The starting design is a 112-residue nanobody set against D,D-heptose 1,7-bisphosphate phosphatase from Bacillales. It lies across a helix and neighbouring loops of the target, using framework residues as well as all three CDRs.

Target sequence: MKAFFLDRDGVINESHHVNRAKDLVLLPGVPEAIRMLGELGYETFVVTNQGGVGLGYMTKRDLERIHRYMKQLIEEGGGKLREIRACIHKPRHGCGCRKPKPGMLLDLIMRYDIDRTQSFMVGDRDVDIEAGQAASVRAVFIGEKAPAGIEPDFVYPSLYEAVKELHNQGILQA

Starting nanobody: EVQLVESGGGLVQAGGSLRLSCVASGIIIEDRFIAWYRQPPGNERDWVATIYGDKTLDADSVKGRFTVSRDNAKNTLYLQMNSLEPEDTATYYCWDFEDNIWGQGTLVTVSS

Structure prediction before any mutation:
Amino acid sequence: MKAFFLDRDGVINESHHVNRAKDLVLLPGVPEAIRMLGELGYETFVVTNQGGVGLGYMTKRDLERIHRYMKQLIEEGGGKLREIRACIHKPRHGCGCRKPKPGMLLDLIMRYDIDRTQSFMVGDRDVDIEAGQAASVRAVFIGEKAPAGIEPDFVYPSLYEAVKELHNQGILQA
Amino acid sequence: EVQLVESGGGLVQAGGSLRLSCVASGIIIEDRFIAWYRQPPGNERDWVATIYGDKTLDADSVKGRFTVSRDNAKNTLYLQMNSLEPEDTATYYCWDFEDNIWGQGTLVTVSS
């Protein structure tokens, strides 16, 4: 199995405070990009730090409602998410799963028998790049320019542009 | 209730070998995602190797030198470390993903 692991905030949805489903606004082209990945034989996962649950800003059920709504919006545009993983621990809890640690990626890789060499981690923060590379998964930074001290494998302005350009360059082969 | 206890650390010369143990209680390790992490002096904990079911994964930094294994009858996870280098000096921890439980760690010192 080959996979794309997507961060949520800043990759799938706008980087606003998302405490309720109605707060979630998809970025342009996201359902289309995920559909294209599916057509190329990739399974798509979401891997997100949601420490707001551990801090008490929202409940686990609130997060489940947000993710159910997000999944519905993506499916309406022809995309499909295989699974959504969230670390709900407080940022300083000391877990092995909150990015930049690779625990969530490693669990998915082992459960689904994912080929790390054909797979990608996509995120808009340094912790996403670090988590992907720690798991030996190539990392795509979403933004204009990668932060200093971080060396992503690729840089694109959006998920849609990343998928389109990686495909055009023959990097996403079926 | 859930406890993980590491042992087997010590002082070893570069090029040497060492075997770490992680004894679990309160869980059945055969059914769990268990990982080895290490914390070099003054640094964060880094992933080293993991086991889940019959599958194992290794970090690139230890590929070909470290092997993770499990003895289900003893409910014990092992880390066999070969061709040790000074940069392998760290406190080694085992970690259970599901319950987010760490052991207390065992110190490995590799001298040049």
């Amino acid at each position: 199995m080959k996979a794309f692991f997507l961060d949520r905030d800043g990759v799938i949805n706008e980087s606003h405070h998302v405490n309720r489903a109605k707060d979630l606004v998809l970025l342009p082209g996201v359902p289309e990009a995920i559909r294209m990945l599916g057509e190329l034989g990739y399974e798509t996962f979401v891997v997100t730090n949601q420490g707001g649950v551990g801090l008490g800003y929202m409940t686990k059920r609130d997060l489940e409602r947000i993710h159910r709504y997000m999944k519905q919006l993506i499916e309406e545009g022809g995309g499909k998410l295989r699974e959504i993983r969230a670390c709900i621990h407080k940022p300083r809890h000391g877990c092995g799963c909150r990015k930049p640690k690779p625990g969530m990626l490693l669990d998915l890789i082992m459960r689904y028998d994912i080929d790390r060499t054909q797979s990608f981690m996509v995120g808009d923060r340094d912790v996403d790049i670090e988590a992907g590379q720690a798991a030996s998964v190539r990392a795509v930074f979403i933004g204009e320019k990668a932060p200093a001290g971080i060396e992503p494998d690729f840089v694109y302005p959006s998920l849609y542009e990343a998928v389109k350009e990686l495909h055009n360059q023959g990097i996403l082969q079926a | 209730e859930v406890q993980l206890v590491e042992s087997g650390g010590g002082l070893v010369q570069a090029g040497g070998s060492l075997r770490l143990s992680c004894v679990a209680s309160g869980i059945i390790i055969e059914d769990r995602f268990i990982a080895w992490y290490r914390q070099p002096p003054g640094n964060e904990r880094d992933w080293v190797a993991t086991i889940y079911g019959d599958k194992t994964l290794d970090a690139d930094s230890v590929k070909g030198r470290f092997t993770v294994s499990r003895d289900n009858a003893k409910n014990t996870l092992y880390l066999q470390m070969n061709s040790l280098e000074p940069e392998d000096t760290a406190t080694y921890y085992c970690w259970d993903f599901e319950d987010n439980i760490w052991g207390q760690g065992t110190l490995v010192t590799v001298s040049s």

Numbering runs sequentially along each chain rather than following an antibody scheme. The binder's Phe33, Trp47, Thr50, Tyr52, Leu57 and Phe97 cover the target helix from Pro102 to Arg111, several gathering around its Met110. The binder's Tyr37, Asn100 and Trp102 meet the target loop from His89 to Cys97, while binder Trp95 spans loop and helix. Every structure and binding change here is a computational prediction, not an observation. Each variant is compared with the parent sequence, the best design so far.

## Tyr52 to His

Does editing Tyr52 to His in CDR2 reduce the binder's affinity? No, predicted affinity stays about the same, and the parent sequence stands. Tyrosine rests against target Met110 and Arg111 and hydrogen-bonds to the arginine. The smaller histidine keeps only the Met110 contact, suggesting that the hydrogen bond contributes little.

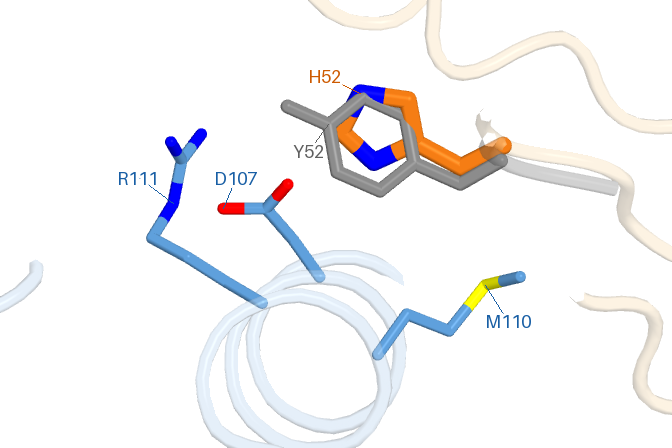
Tyr52 to His near target Asp107, Met110 and Arg111, with the old side chain gray, the new one orange and the target's residues blue. These views use one predicted model apiece and draw its polar contacts as dashes; a bond that most other predictions lack is treated as absent in the text.

## Asn100 to Gln

Does the Asn100 to Gln variant gain or lose affinity? It loses predicted affinity, so asparagine stays. This CDR3 residue touches target His89 and Cys95 and hydrogen-bonds to His93. Glutamine still meets His89 but bonds to the target's Gly96 backbone instead, and binder Trp95 loses target Cys97. The extra carbon probably carries the amide past its preferred position.

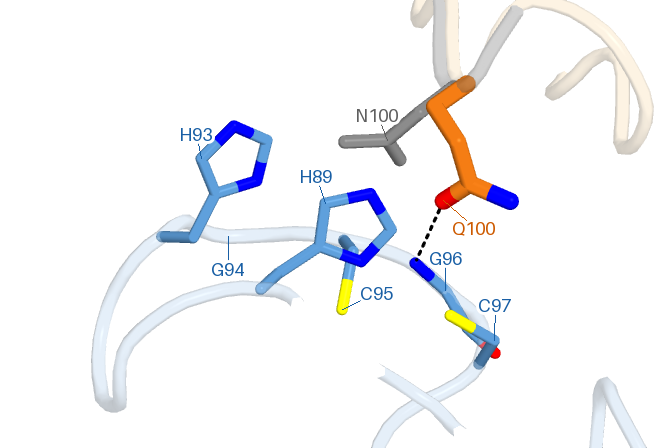
Asn100 to Gln beside target His89, His93, Cys95 and Gly96.

## Trp95 to Asp

Is Trp95 to Asp in CDR3 an upgrade for binding? No, it is a large predicted downgrade and is dropped. Tryptophan lies over target Gly96, Cys97 and Gly103, where the glycines leave room for a broad ring. With aspartate, the binder cannot be placed reliably, so its contacts are unknown. A short, charged side chain presumably cannot fill that space.

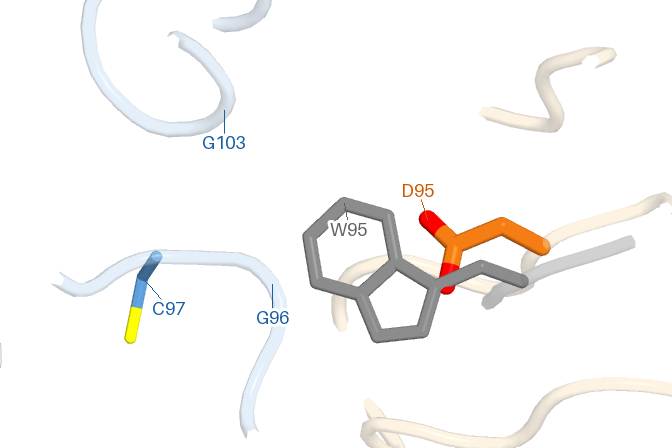
Trp95 to Asp with target Gly96, Cys97 and Gly103.

## Phe33 to Ile

Might Phe33 to Ile in CDR1 make this a weaker binder? Yes, it is predicted to be far weaker, and phenylalanine stays. The ring covers target Leu106, Asp107 and Met110, whereas isoleucine meets Asp107 and Arg111. Binder Phe97 gains target Arg85, but binder Thr50, Tyr52 and Trp95 each give up an interaction with the helix. The ring seems to help seat its neighbours.

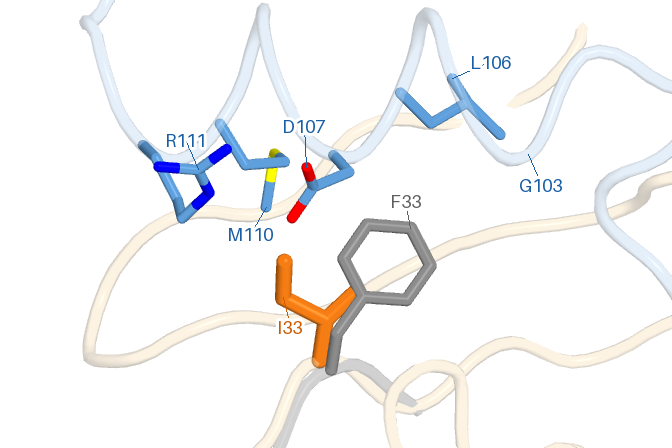
Phe33 to Ile against target Leu106, Asp107, Met110 and Arg111.

## Tyr52 to Trp

Can we say that the Tyr52 to Trp variant outperforms the parent sequence? No, predicted binding is on par, and the edit is not kept. Tryptophan touches target Met110 and Arg111 without the hydrogen bond, while binder Phe97 loses target Gly103. A larger ring apparently brings no net benefit.

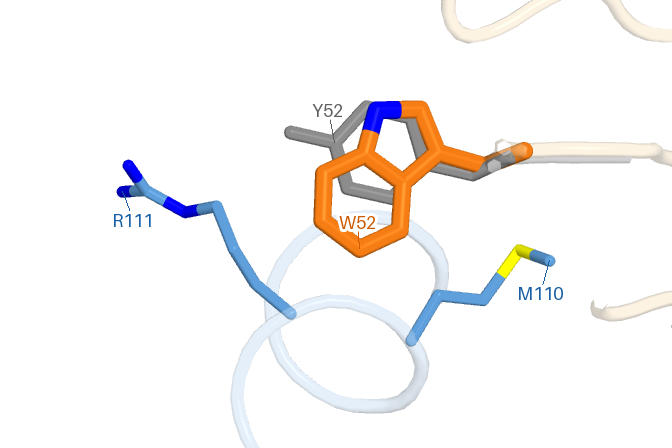
Tyr52 to Trp beside target Met110 and Arg111.

## Asp58 to Glu

Does Asp58 to Glu in CDR2 reduce affinity? No, computed affinity is about unchanged, and the parent sequence stands. Either acid only grazes target Arg116, so lengthening the side chain at this edge of the interface creates no real contact.

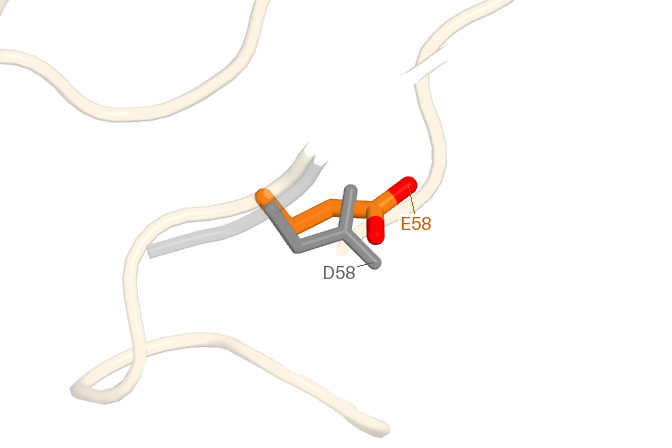
Asp58 to Glu, with no target residue close enough to be drawn.

## Tyr52 to Leu

Is affinity gained or lost with Tyr52 to Leu? The prediction is a gain, and this variant becomes the parent sequence. Leucine gives up the hydrogen bond but still lies against target Met110 and Arg111, and binder Phe97 now reaches target Cys97. A compact aliphatic group may fit methionine and arginine's hydrocarbon stem better than the rings do.

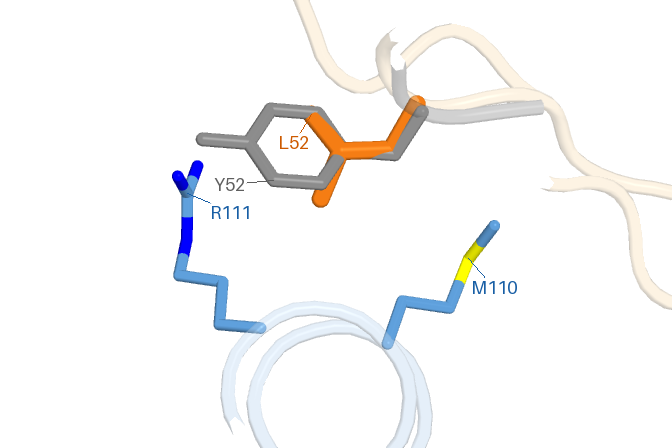
Tyr52 to Leu beside target Met110 and Arg111.

## Asn100 to Leu

Is Asn100 to Leu an upgrade over this new parent sequence? No, predicted binding falls steeply, and the edit is discarded. Leucine retains target His89 but loses Cys95 and cannot hydrogen-bond to His93. Binder Trp95 also loses target Gly103. Since leucine resembles asparagine in shape, the missing polar group is a likely cause.

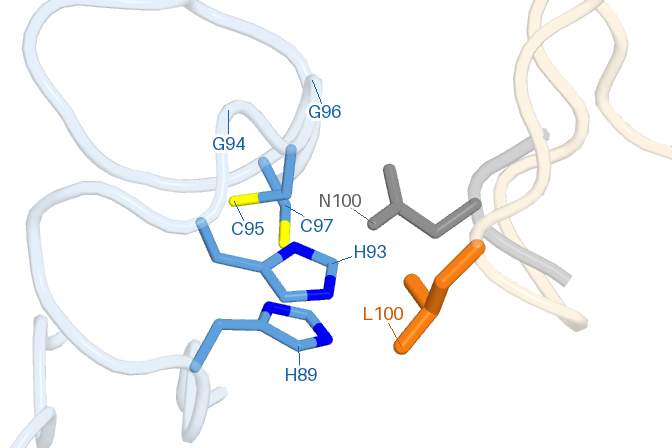
Asn100 to Leu near target His89, His93 and Cys95.

## Asn100 to Ile

Would Asn100 to Ile weaken the binder? Yes, modelled binding is far weaker, so asparagine remains. Isoleucine preserves contact with both target His89 and Cys95, yet the His93 bond is gone, as is the contact between binder Trp95 and target Gly103. Filling the site appears insufficient without the hydrogen bond.

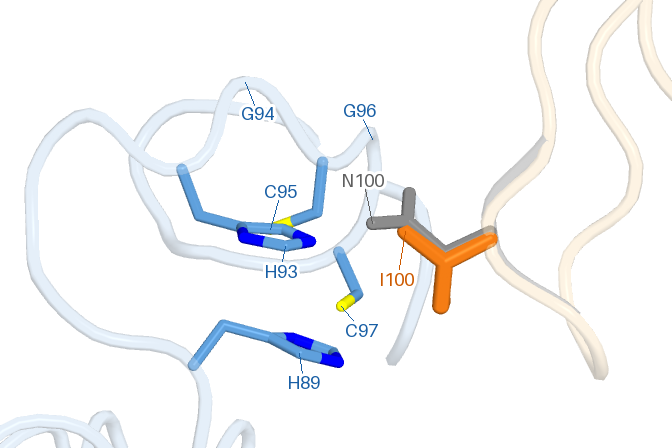
Asn100 to Ile near target His89, His93 and Cys95.

## Phe97 to Tyr

Is it fair to say that the Phe97 to Tyr variant outperforms the parent sequence? Yes, it is predicted to bind better and becomes the parent sequence, with Leu52 retained. In CDR3, phenylalanine touches target Cys97, Gly103 and Asp107. Tyrosine trades Gly103 for Met104 and hydrogen-bonds to target Arg85, although binder Trp95 also loses Gly103. The hydroxyl probably adds a polar anchor while the ring continues to cover the surface.

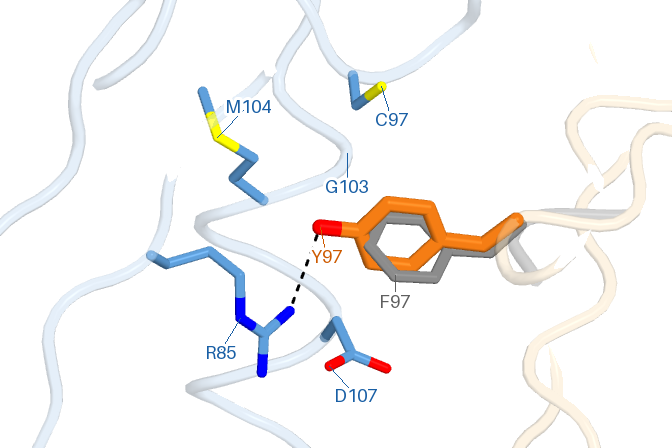
Phe97 to Tyr among target Arg85, Cys97, Gly103, Met104 and Asp107.

## Thr56 to Val

Does Thr56 to Val in CDR2 lower affinity? No, predicted affinity holds roughly level, and threonine stays. Both side chains merely brush target Met110, which may be why exchanging a hydroxyl for a methyl matters so little.

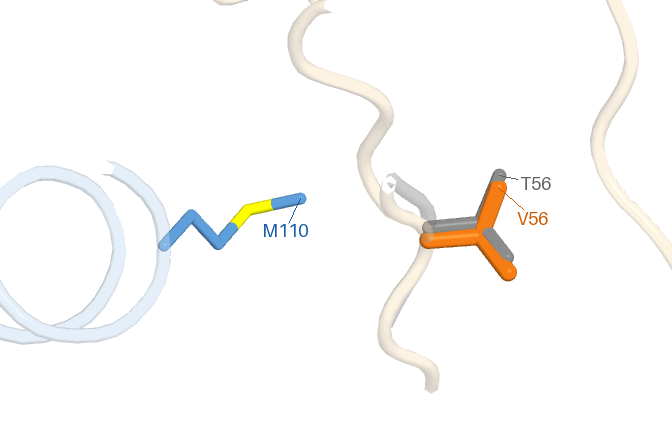
Thr56 to Val near target Met110.

## Tyr97 to Arg

Does the Tyr97 to Arg variant gain affinity or lose it? It loses computed affinity and is set aside. Arginine forms a salt bridge with target Asp107 but gives up tyrosine's contacts with target Cys97 and Met104 and its bond to Arg85. It also brings positive charge close to target Arg85 and Arg111. Repulsion and lost packing plausibly outweigh the bridge.

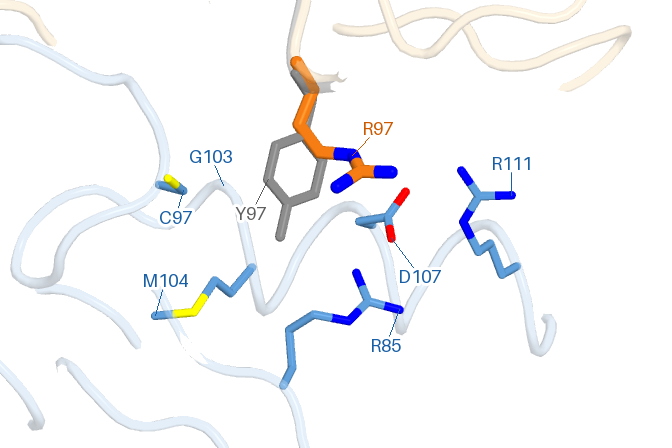
Tyr97 to Arg among target Arg85, Asp107 and Arg111.

## Tyr97 to His

Is Tyr97 to His a step up for binding? No, it is a predicted step down, so tyrosine stays. Histidine keeps target Cys97 and Asp107 and hydrogen-bonds to the latter, but loses Arg85 and Met104. Binder Tyr37 also stops resting against target Gly96. The smaller ring seems to lack tyrosine's reach.

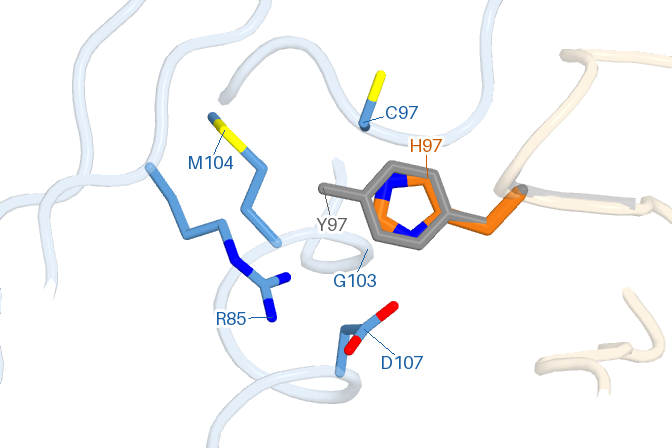
Tyr97 to His among target Arg85, Cys97, Met104 and Asp107.

## Asn100 to Arg

Might Asn100 to Arg make a weaker binder? Yes, far weaker by prediction, and the edit is dropped. Arginine touches target His89 and Cys97 but forfeits Cys95 and the His93 bond, while binder Tyr97 exchanges target Cys97 for Gly103. Though polar, arginine is probably too long to stand in for asparagine.

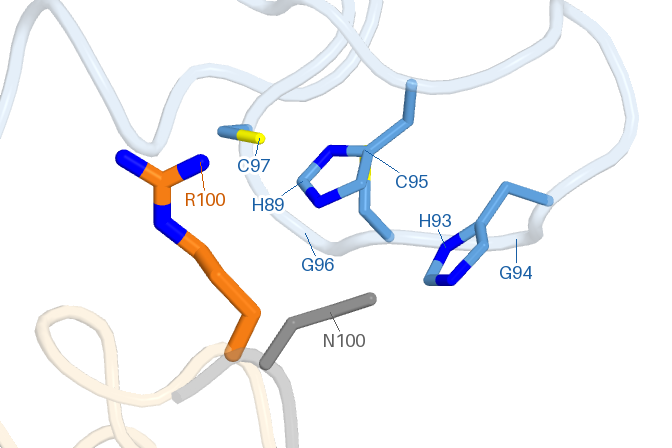
Asn100 to Arg near target His89, His93, Cys95 and Cys97.

## Asn100 to Leu alongside Tyr97

With Tyr97 now in the binder, can we say that Asn100 to Leu outperforms the parent sequence? No, its predicted binding again falls far short, and asparagine stays. Leucine keeps only target His89, and binder Tyr37 loses target Lys101. Tyrosine's added anchor apparently cannot compensate for losing target His93 and Cys95.

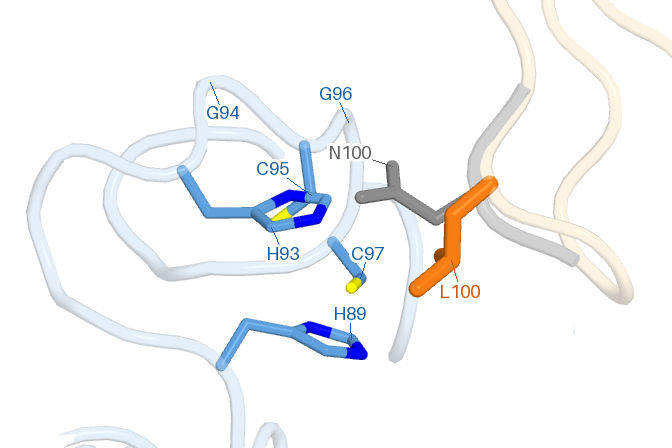
Asn100 to Leu beside target His89, His93 and Cys95.

## Phe33 to Trp

Does Phe33 to Trp reduce affinity? Yes, predicted affinity drops, and phenylalanine is retained. Both rings touch target Leu106, Asp107 and Met110. Elsewhere, binder Tyr97 gains target Gly103 and binder Tyr37 loses target Lys101. These contacts do not clearly explain the loss, though the extra bulk may shift the binder.

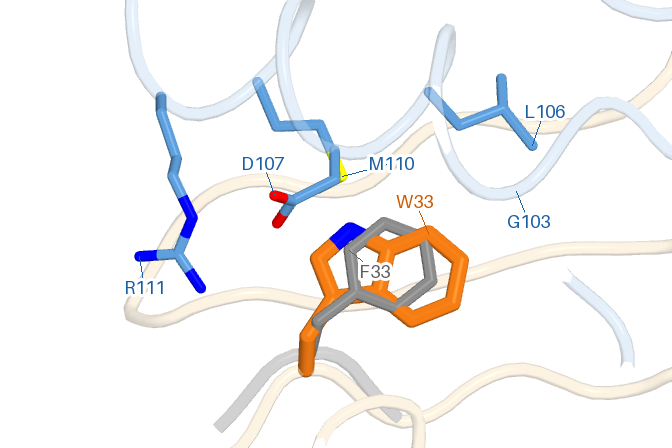
Phe33 to Trp against target Leu106, Asp107 and Met110.

## Tyr97 to Thr

Does Tyr97 to Thr bring a gain or a loss of affinity? It brings a large predicted loss and is not kept. Threonine only skims target Asp107, leaving Arg85, Cys97 and Met104 behind, and binder Tyr37 loses its packing against target Gly96. A hydroxyl seems of little use here without a ring to position it.

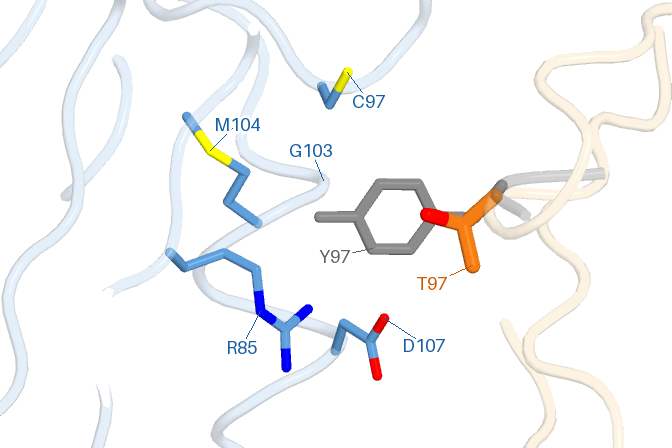
Tyr97 to Thr among target Arg85, Cys97, Met104 and Asp107.

## What this target wants

The best design carries Tyr52 to Leu and Phe97 to Tyr. It is predicted to bind far better than the starting design, with a confidently modelled interface.

Final nanobody: EVQLVESGGGLVQAGGSLRLSCVASGIIIEDRFIAWYRQPPGNERDWVATILGDKTLDADSVKGRFTVSRDNAKNTLYLQMNSLEPEDTATYYCWDYEDNIWGQGTLVTVSS

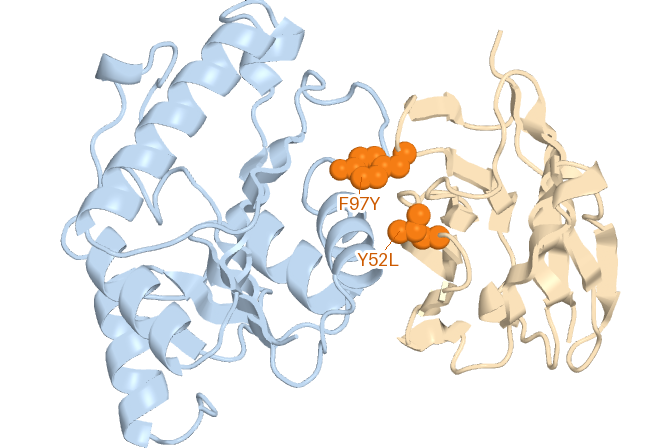
The final complex, with the target pale blue, the binder pale orange and the edited side chains Leu52 and Tyr97 as orange spheres.

Along the target helix, the predictions favor hydrophobic side chains of fitting size: phenylalanine at binder position 33, over target Leu106 and Met110, and leucine at position 52, where rings are tolerated. Between helix and loop, they favor binder Trp95 and Tyr97, whose hydroxyl reaches target Arg85. At the loop, they favor binder Asn100, a short amide that bonds to target His93. Framework residues Tyr37, Trp47, Asp60 and Trp102 also contact the target, but no variant tests them, while conservative edits at peripheral binder positions 56 and 58 change little.

The predictions argue against replacing the rings at binder positions 33, 95 and 97 with short side chains, enlarging Phe33, making Asn100 longer or nonpolar, or placing positive charge near target Arg85 and Arg111, even for a salt bridge.